The target was a NIPSNAP domain-containing protein from Planctomycetota.

Target sequence: MLRSLAAALLFLGLASTVTAADEPSRVFELRTYHTADAKLVDLHKRFRDHTCELLKKHGAELVGFWTPLDEKDGKSKTLIYLVAYPNREAAAATWKAFGEDPAWQKAKAESEINGRLVEKVDSVYLEPTDYSAMK

Starting minibinder sequence: MTEKEKEAILSILNKQLDKVFNQIMAAKEFIKKSKGKDEKVASTKELIEVLKEKQEIIVSQIRIVLAQ

This is the structural model for those sequences.
Amino acid sequence: MLRSLAAALLFLGLASTVTAADEPSRVFELRTYHTADAKLVDLHKRFRDHTCELLKKHGAELVGFWTPLDEKDGKSKTLIYLVAYPNREAAAATWKAFGEDPAWQKAKAESEINGRLVEKVDSVYLEPTDYSAMK
Amino acid sequence: MTEKEKEAILSILNKQLDKVFNQIMAAKEFIKKSKGKDEKVASTKELIEVLKEKQEIIVSQIRIVLAQ
């Protein structure tokens, strides 16, 4: 009798909803590449043939890649992609190692003989909300 | 030229090319924001032409290294 009642009250008092808010989540990075005129096809080729493999080699989790649907939103000149990392420090380490990789340096040089592919990169680091299916 | 030497040179040339491109973009942004009215617009346009010439030299060097 006393044992059962005391245990139930302690569990109810200790089983608050606080623990769900303390779970670690990944860090995400939303990247938007704005290409030079007529360079998006070449950028896609570089991603398919080199960039995706090299980013994964250096610890990036590639969540997805998109282009805008409409030309008013830059369909012909825009690549949008989402990357996940364990934390912000891991993201910095990934980009450093990727940038220093001789295979990347060669791919960049080869693909840009006739001009730079990417004119601008926008980057936003993100944390998931509690209602996100992806964490 | 060894593969290690090619790798080192390409790394340097890629950084130089990126730097020149960023300088050109910054100069173009200055002209755009001034709407062509700042007294430095003419000298900034001249700077862009010098930077474009530097860019062509760096690309030529990359082509030579890749051909090795």

All structures and binding outcomes described here were predicted by computation, and none was measured in an experiment.

## Design 1: L17N

The L17N swap in the binder's first helix was predicted to be tolerated, with little change in rank. Neither leucine nor the polar asparagine touched the target consistently. Elsewhere, binder L66 reached target A109, while binder N22 lost its hydrogen bond to target R116. The starting sequence remained the running best.

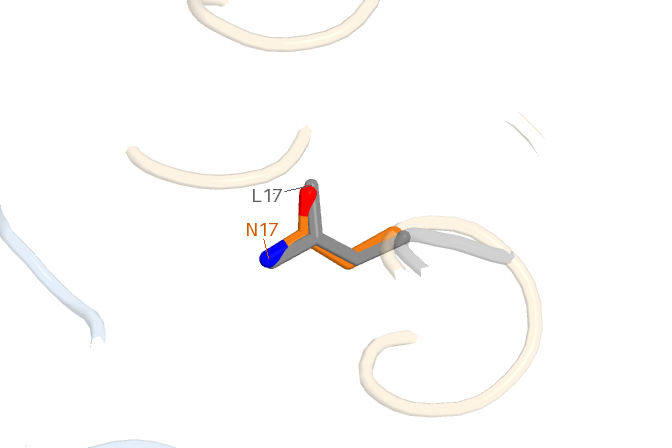
L17N, with no target residue near enough to draw; close-ups show old side chains in gray, new ones in orange and target residues in blue. Each close-up shows one of several predicted models, with close polar atoms joined by dashes; a bond that most other predictions lack is treated as absent in the text.

## Design 2: M25L

M25L, also in the first helix, was a predicted gain. Methionine had made no lasting contact, whereas leucine rested against E119 in a target strand. Binder F21 also gained contact with target E112, although binder L66 left target I113. The branched, less flexible leucine may have fitted this edge of the site better. This design became the running best.

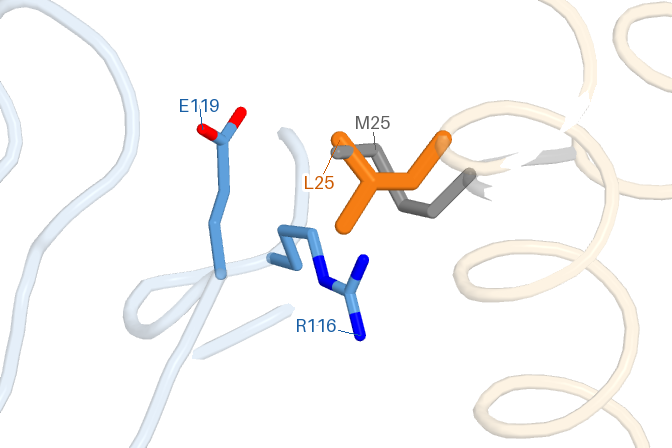
M25L beside target R116 and E119.

## Design 3: E7K, L25Y, L66F

Combining E7K and L25Y in the first helix with L66F in the second was predicted to be severely damaging. Binder E7 had lain against target P102, L25 against E119, and L66 against K106 and E110. The variant could not be placed reliably on the target, so its contacts were unknown. The charge reversal or either bulky ring could have been responsible, and none was kept.

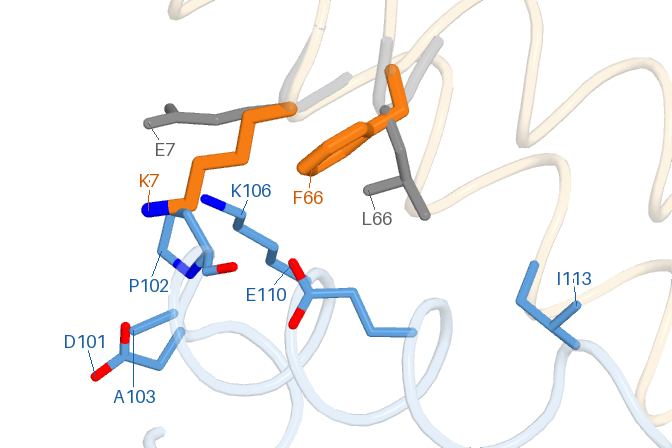
L66F and E7K laid onto the earlier design's pose, near target P102, K106, E110 and I113.

## Design 4: L10F

With L10F in the first helix, the design ranked about level with the running best. Leucine had touched only target K106, while the broader phenylalanine covered Q105, K106 and A109. Binder N14 gained a hydrogen bond to the A109 backbone, but binder L25 lost target E119. These changes may have offset one another, and the swap was not adopted here.

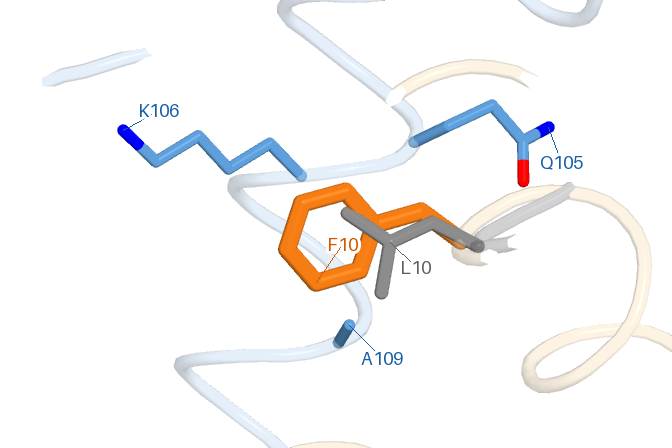
L10F with target Q105, K106 and A109.

## Design 5: L10F, S11V, A42E

L10F and S11V in the first helix, together with A42E in the second, were expected to enhance affinity. F10 again spanned target Q105, K106 and A109. Valine retained serine's contact with Q105 while offering a more nonpolar surface, and position 42 stayed clear of the target. Because L10F alone had been neutral, the gain presumably required at least one of the other swaps. All three entered the running best.

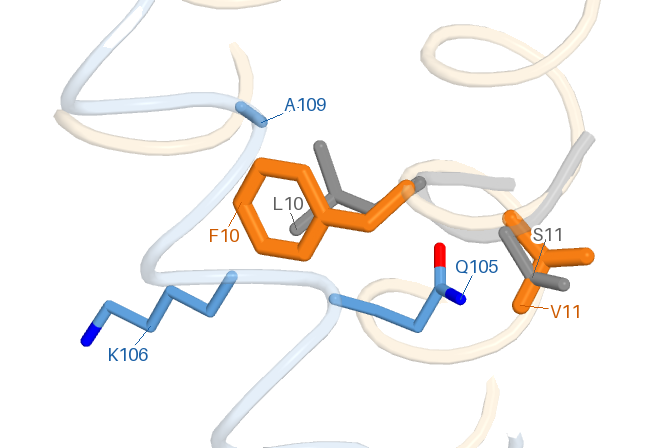
L10F and S11V near target Q105, K106 and A109.

## Design 6: F21Q, E39P, Q55F

A large predicted loss followed F21Q in the first helix, E39P in a loop and Q55F in the second helix. Binder F21 had covered target E112, G115 and R116. Glutamine held only R116, hydrogen bonding to its backbone, and binder L25 lost target E119. F55 pressed against target G115, which Q55 had only grazed, while position 39 remained off the interface. Losing the F21 ring was a plausible cause, though this design could not isolate it. The swaps were discarded.

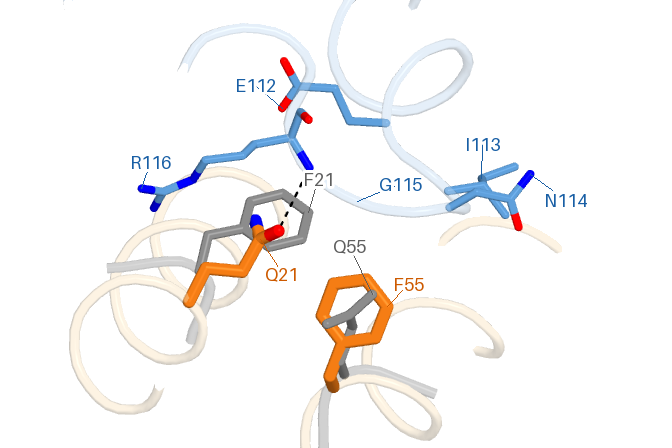
F21Q and Q55F around target E112, G115 and R116.

## Design 7: N22D

The first-helix swap N22D was predicted to be advantageous. Asparagine had hydrogen bonded to R116 in the target loop, and aspartate formed a salt bridge with the same residue. Placing a negative charge opposite the arginine, with almost no change in size, probably explained the gain. D22 was carried into the running best.

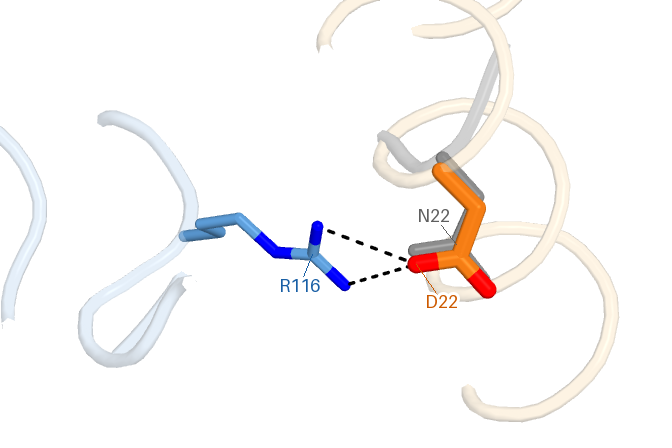
N22D facing target R116.

## Design 8: F21Q, L47A, L66F

Pairing F21Q with the second-helix swaps L47A and L66F was predicted to be very harmful. Q21 again touched only target R116, with a backbone hydrogen bond. F66 added target A109 and I113 to leucine's contacts with K106 and E110, and binder R63 gained a hydrogen bond to target N114. Position 47 did not meet the target, although shrinking it could have loosened the binder's own fold. The added contacts did not rescue the design, and the running best stood.

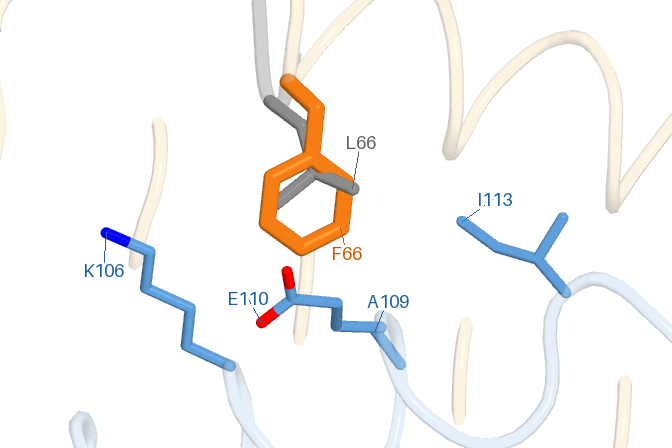
L66F among target K106, A109, E110 and I113.

## Design 9: F21Q

On its own, F21Q ranked far lower than the running best. Glutamine kept contact with target R116 and made a backbone hydrogen bond there, but gave up E112 and G115. A flat aromatic ring can lie across a glycine and the aliphatic parts of charged side chains, and the hydrogen bond apparently could not replace that fit. This swap could have sufficed to explain the losses in designs 6 and 8. F21 was retained.

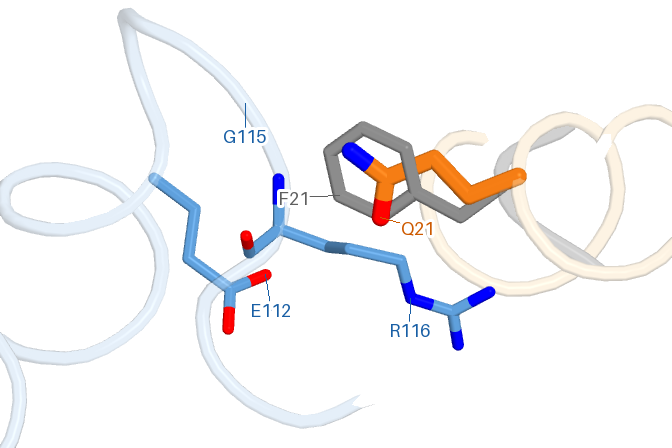
F21Q with target E112, G115 and R116.

## Design 10: L17N

Made in the current running best, L17N was expected to reduce affinity sharply. Both side chains only brushed target E112, but binder F21 shifted from E112 and G115 toward E119, while binder D18 gained a salt bridge with target R116. Leucine may have supported F21, one helical turn away, in a contact with E112 that the starting design lacked. That would explain why the same swap had been harmless in design 1. L17 stayed.

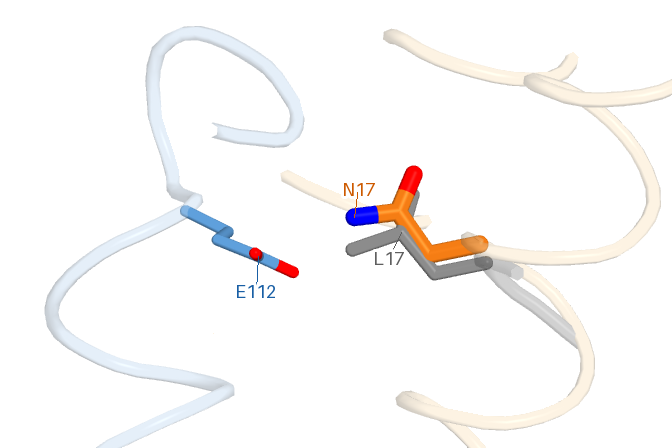
L17N near target E112.

## Design 11: Q55F

Q55F alone, in the second helix, was a predicted loss. Glutamine had made glancing contact with target G115, whereas phenylalanine lay against both N114 and G115. The wider contact did not itself explain the result, although a bulky nonpolar ring may have suited this polar stretch of loop poorly. The swap was rejected.

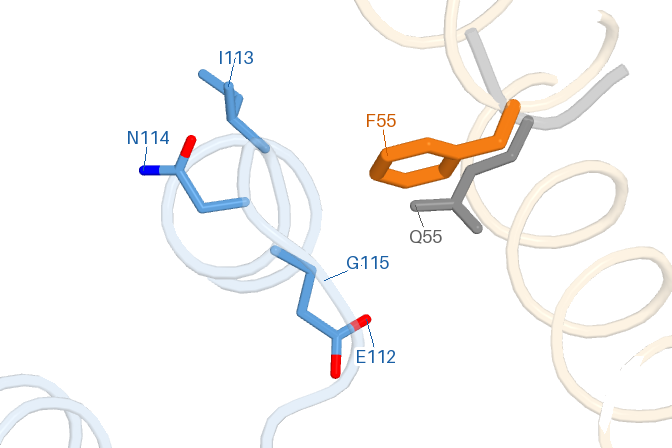
Q55F beside the target segment from E112 to G115.

## Design 12: V59K

The second-helix swap V59K was predicted to be highly damaging. Lysine still touched target I113, but put a long, charged side chain where valine had offered a compact hydrophobic partner. The first helix also shifted its contacts: F21 traded target E112 and G115 for E119, and L25 lost E119. Binder D18 gained a salt bridge and a backbone hydrogen bond with target R116, which apparently did not compensate. V59 was kept.

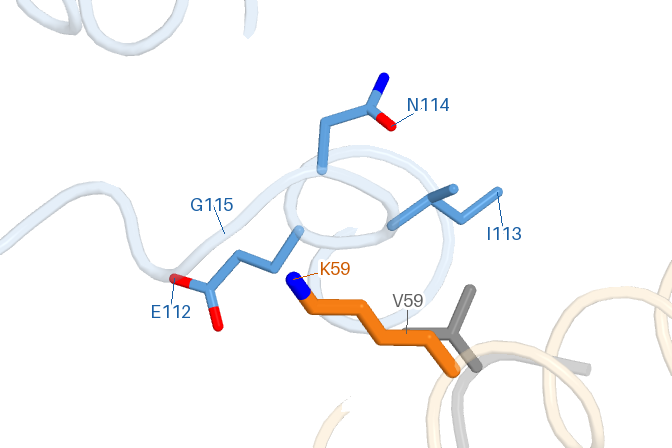
V59K near target E112, I113, N114 and G115.

## Design 13: E56Q

E56Q, in the second helix, was predicted to be harmless but brought no clear benefit. Neither residue engaged the target persistently, so removing the charge probably mattered little to the interface. The running best was unchanged.

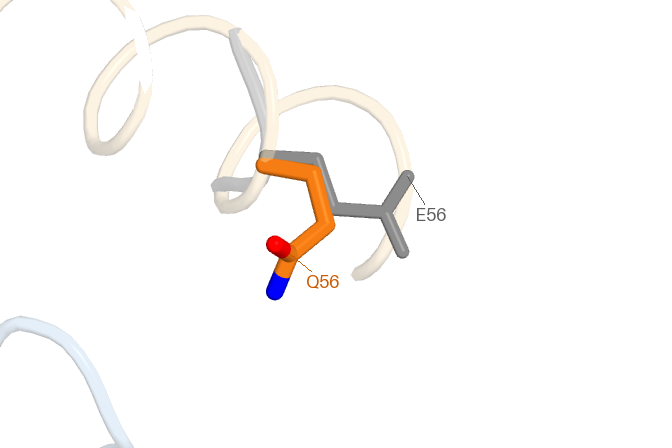
E56Q, with no target residue within drawing range.

## Design 14: V11L, F21A, L66I

The design carrying V11L and F21A in the first helix and L66I in the second ranked much lower. L11 preserved the contact with target Q105, and I66 held target E110 while exchanging K106 for I113. Alanine at position 21 reached only target R116, abandoning E112 and G115, and binder L25 lost target E119. The resemblance to F21Q pointed to the missing ring, but the other swaps could also have contributed. None was carried forward.

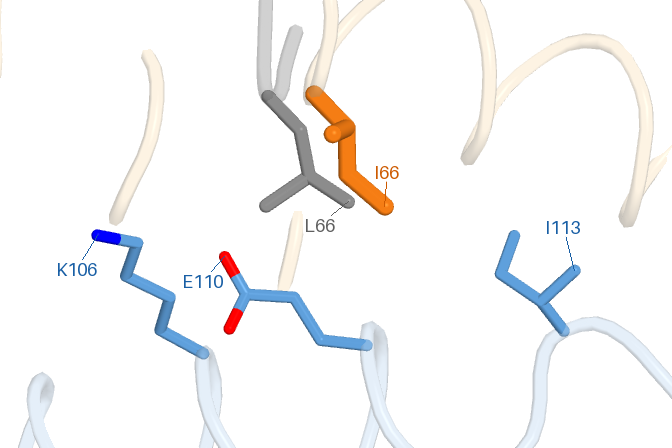
L66I with target K106, E110 and I113.

## Design 15: E29N

Predicted binding was essentially unchanged by E29N in the first helix. Position 29 lay beyond the contact surface with either side chain, which likely made its charge unimportant. The running best kept E29.

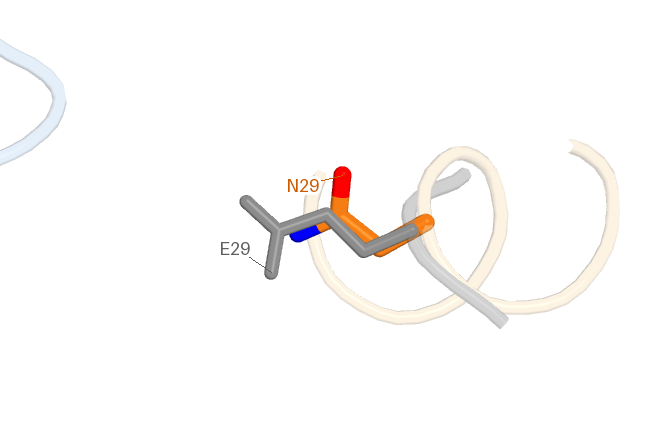
E29N, with no target residue close enough to show.

## Design 16: N14S, D22E, L66E

N14S and D22E in the first helix, with L66E in the second, produced a severe predicted loss. Binder N14 had hydrogen bonded to both the side chain and backbone of target Q105 and had touched K108 and A109. D22 had paired with target R116, and L66 had rested on K106 and E110. No dependable bound arrangement emerged for the variant. Serine may have been too short, E22 too long, or E66 repelled by E110, but these possibilities could not be separated. All three swaps were dropped.

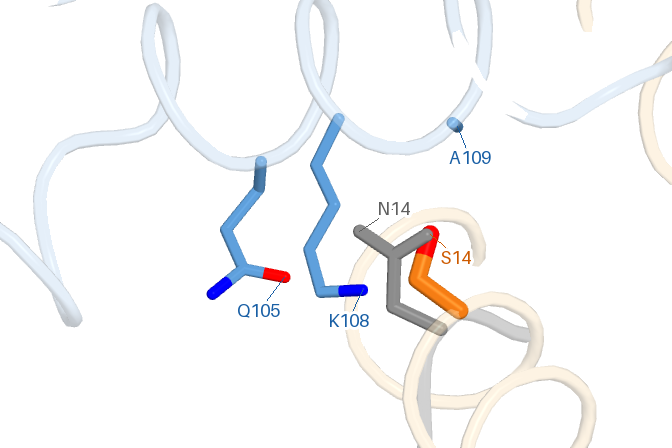
N14S overlaid on the earlier design's pose, with target Q105, K108 and A109.

## Design 17: D22W

D22W in the first helix was predicted to be strongly harmful. Tryptophan lay against target R116 but could not form aspartate's salt bridge, and binder D18 paired with the arginine instead. Binder F21 moved from target E112 and G115 to E119, which binder L25 no longer touched. Both the lost charge and the added bulk probably contributed. D22 was retained.

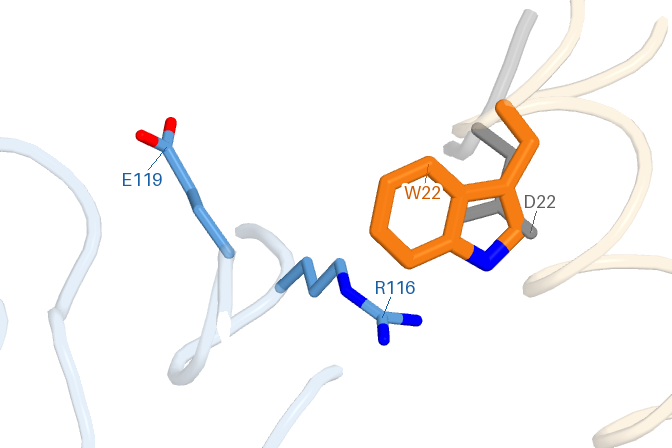
D22W near target R116 and E119.

## The final design

Design 7 was the best overall. It carried L10F, S11V, N22D, M25L and A42E, ranked far higher than the start, and had a confidently predicted interface.

Final sequence: MTEKEKEAIFVILNKQLDKVFDQILAAKEFIKKSKGKDEKVESTKELIEVLKEKQEIIVSQIRIVLAQ

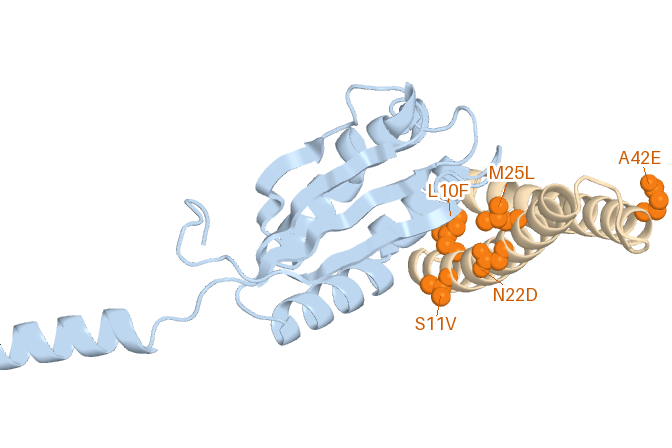
The final complex, with the target in pale blue, the binder in pale orange and side chains that differ from the start as orange spheres.

## What the predictions favored

The predictions favored a binder that gripped the target helix from P102 to E112 and the loop following it. The best-supported choices were an aromatic F21 across target E112, G115 and R116, a short acidic D22 opposite R116, and a compact hydrophobic V59 against I113. Leucine was preferred to methionine at position 25, near target E119. L17 also mattered in the improved binder, despite little direct contact.

Along the target helix, binder E7 met P102, F10 and V11 supplied nonpolar surface around Q105, N14 hydrogen bonded to Q105, and D18 formed a salt bridge with K108. From the binder's second helix, I62 and R63 joined V59 around target I113, and L66 lay against K106 and E110. Apart from the neutral L10F, these additional positions were never changed singly, so their requirements were less certain.

The predictions argued against removing the ring at position 21, placing asparagine at 17 or lysine at 59, and introducing bulky aromatics at 22 or 55. New hydrogen bonds or salt bridges did not make up for displacing F21 from target E112 and G115. Away from the interface, positions 29 and 56 each accepted a neutral polar replacement.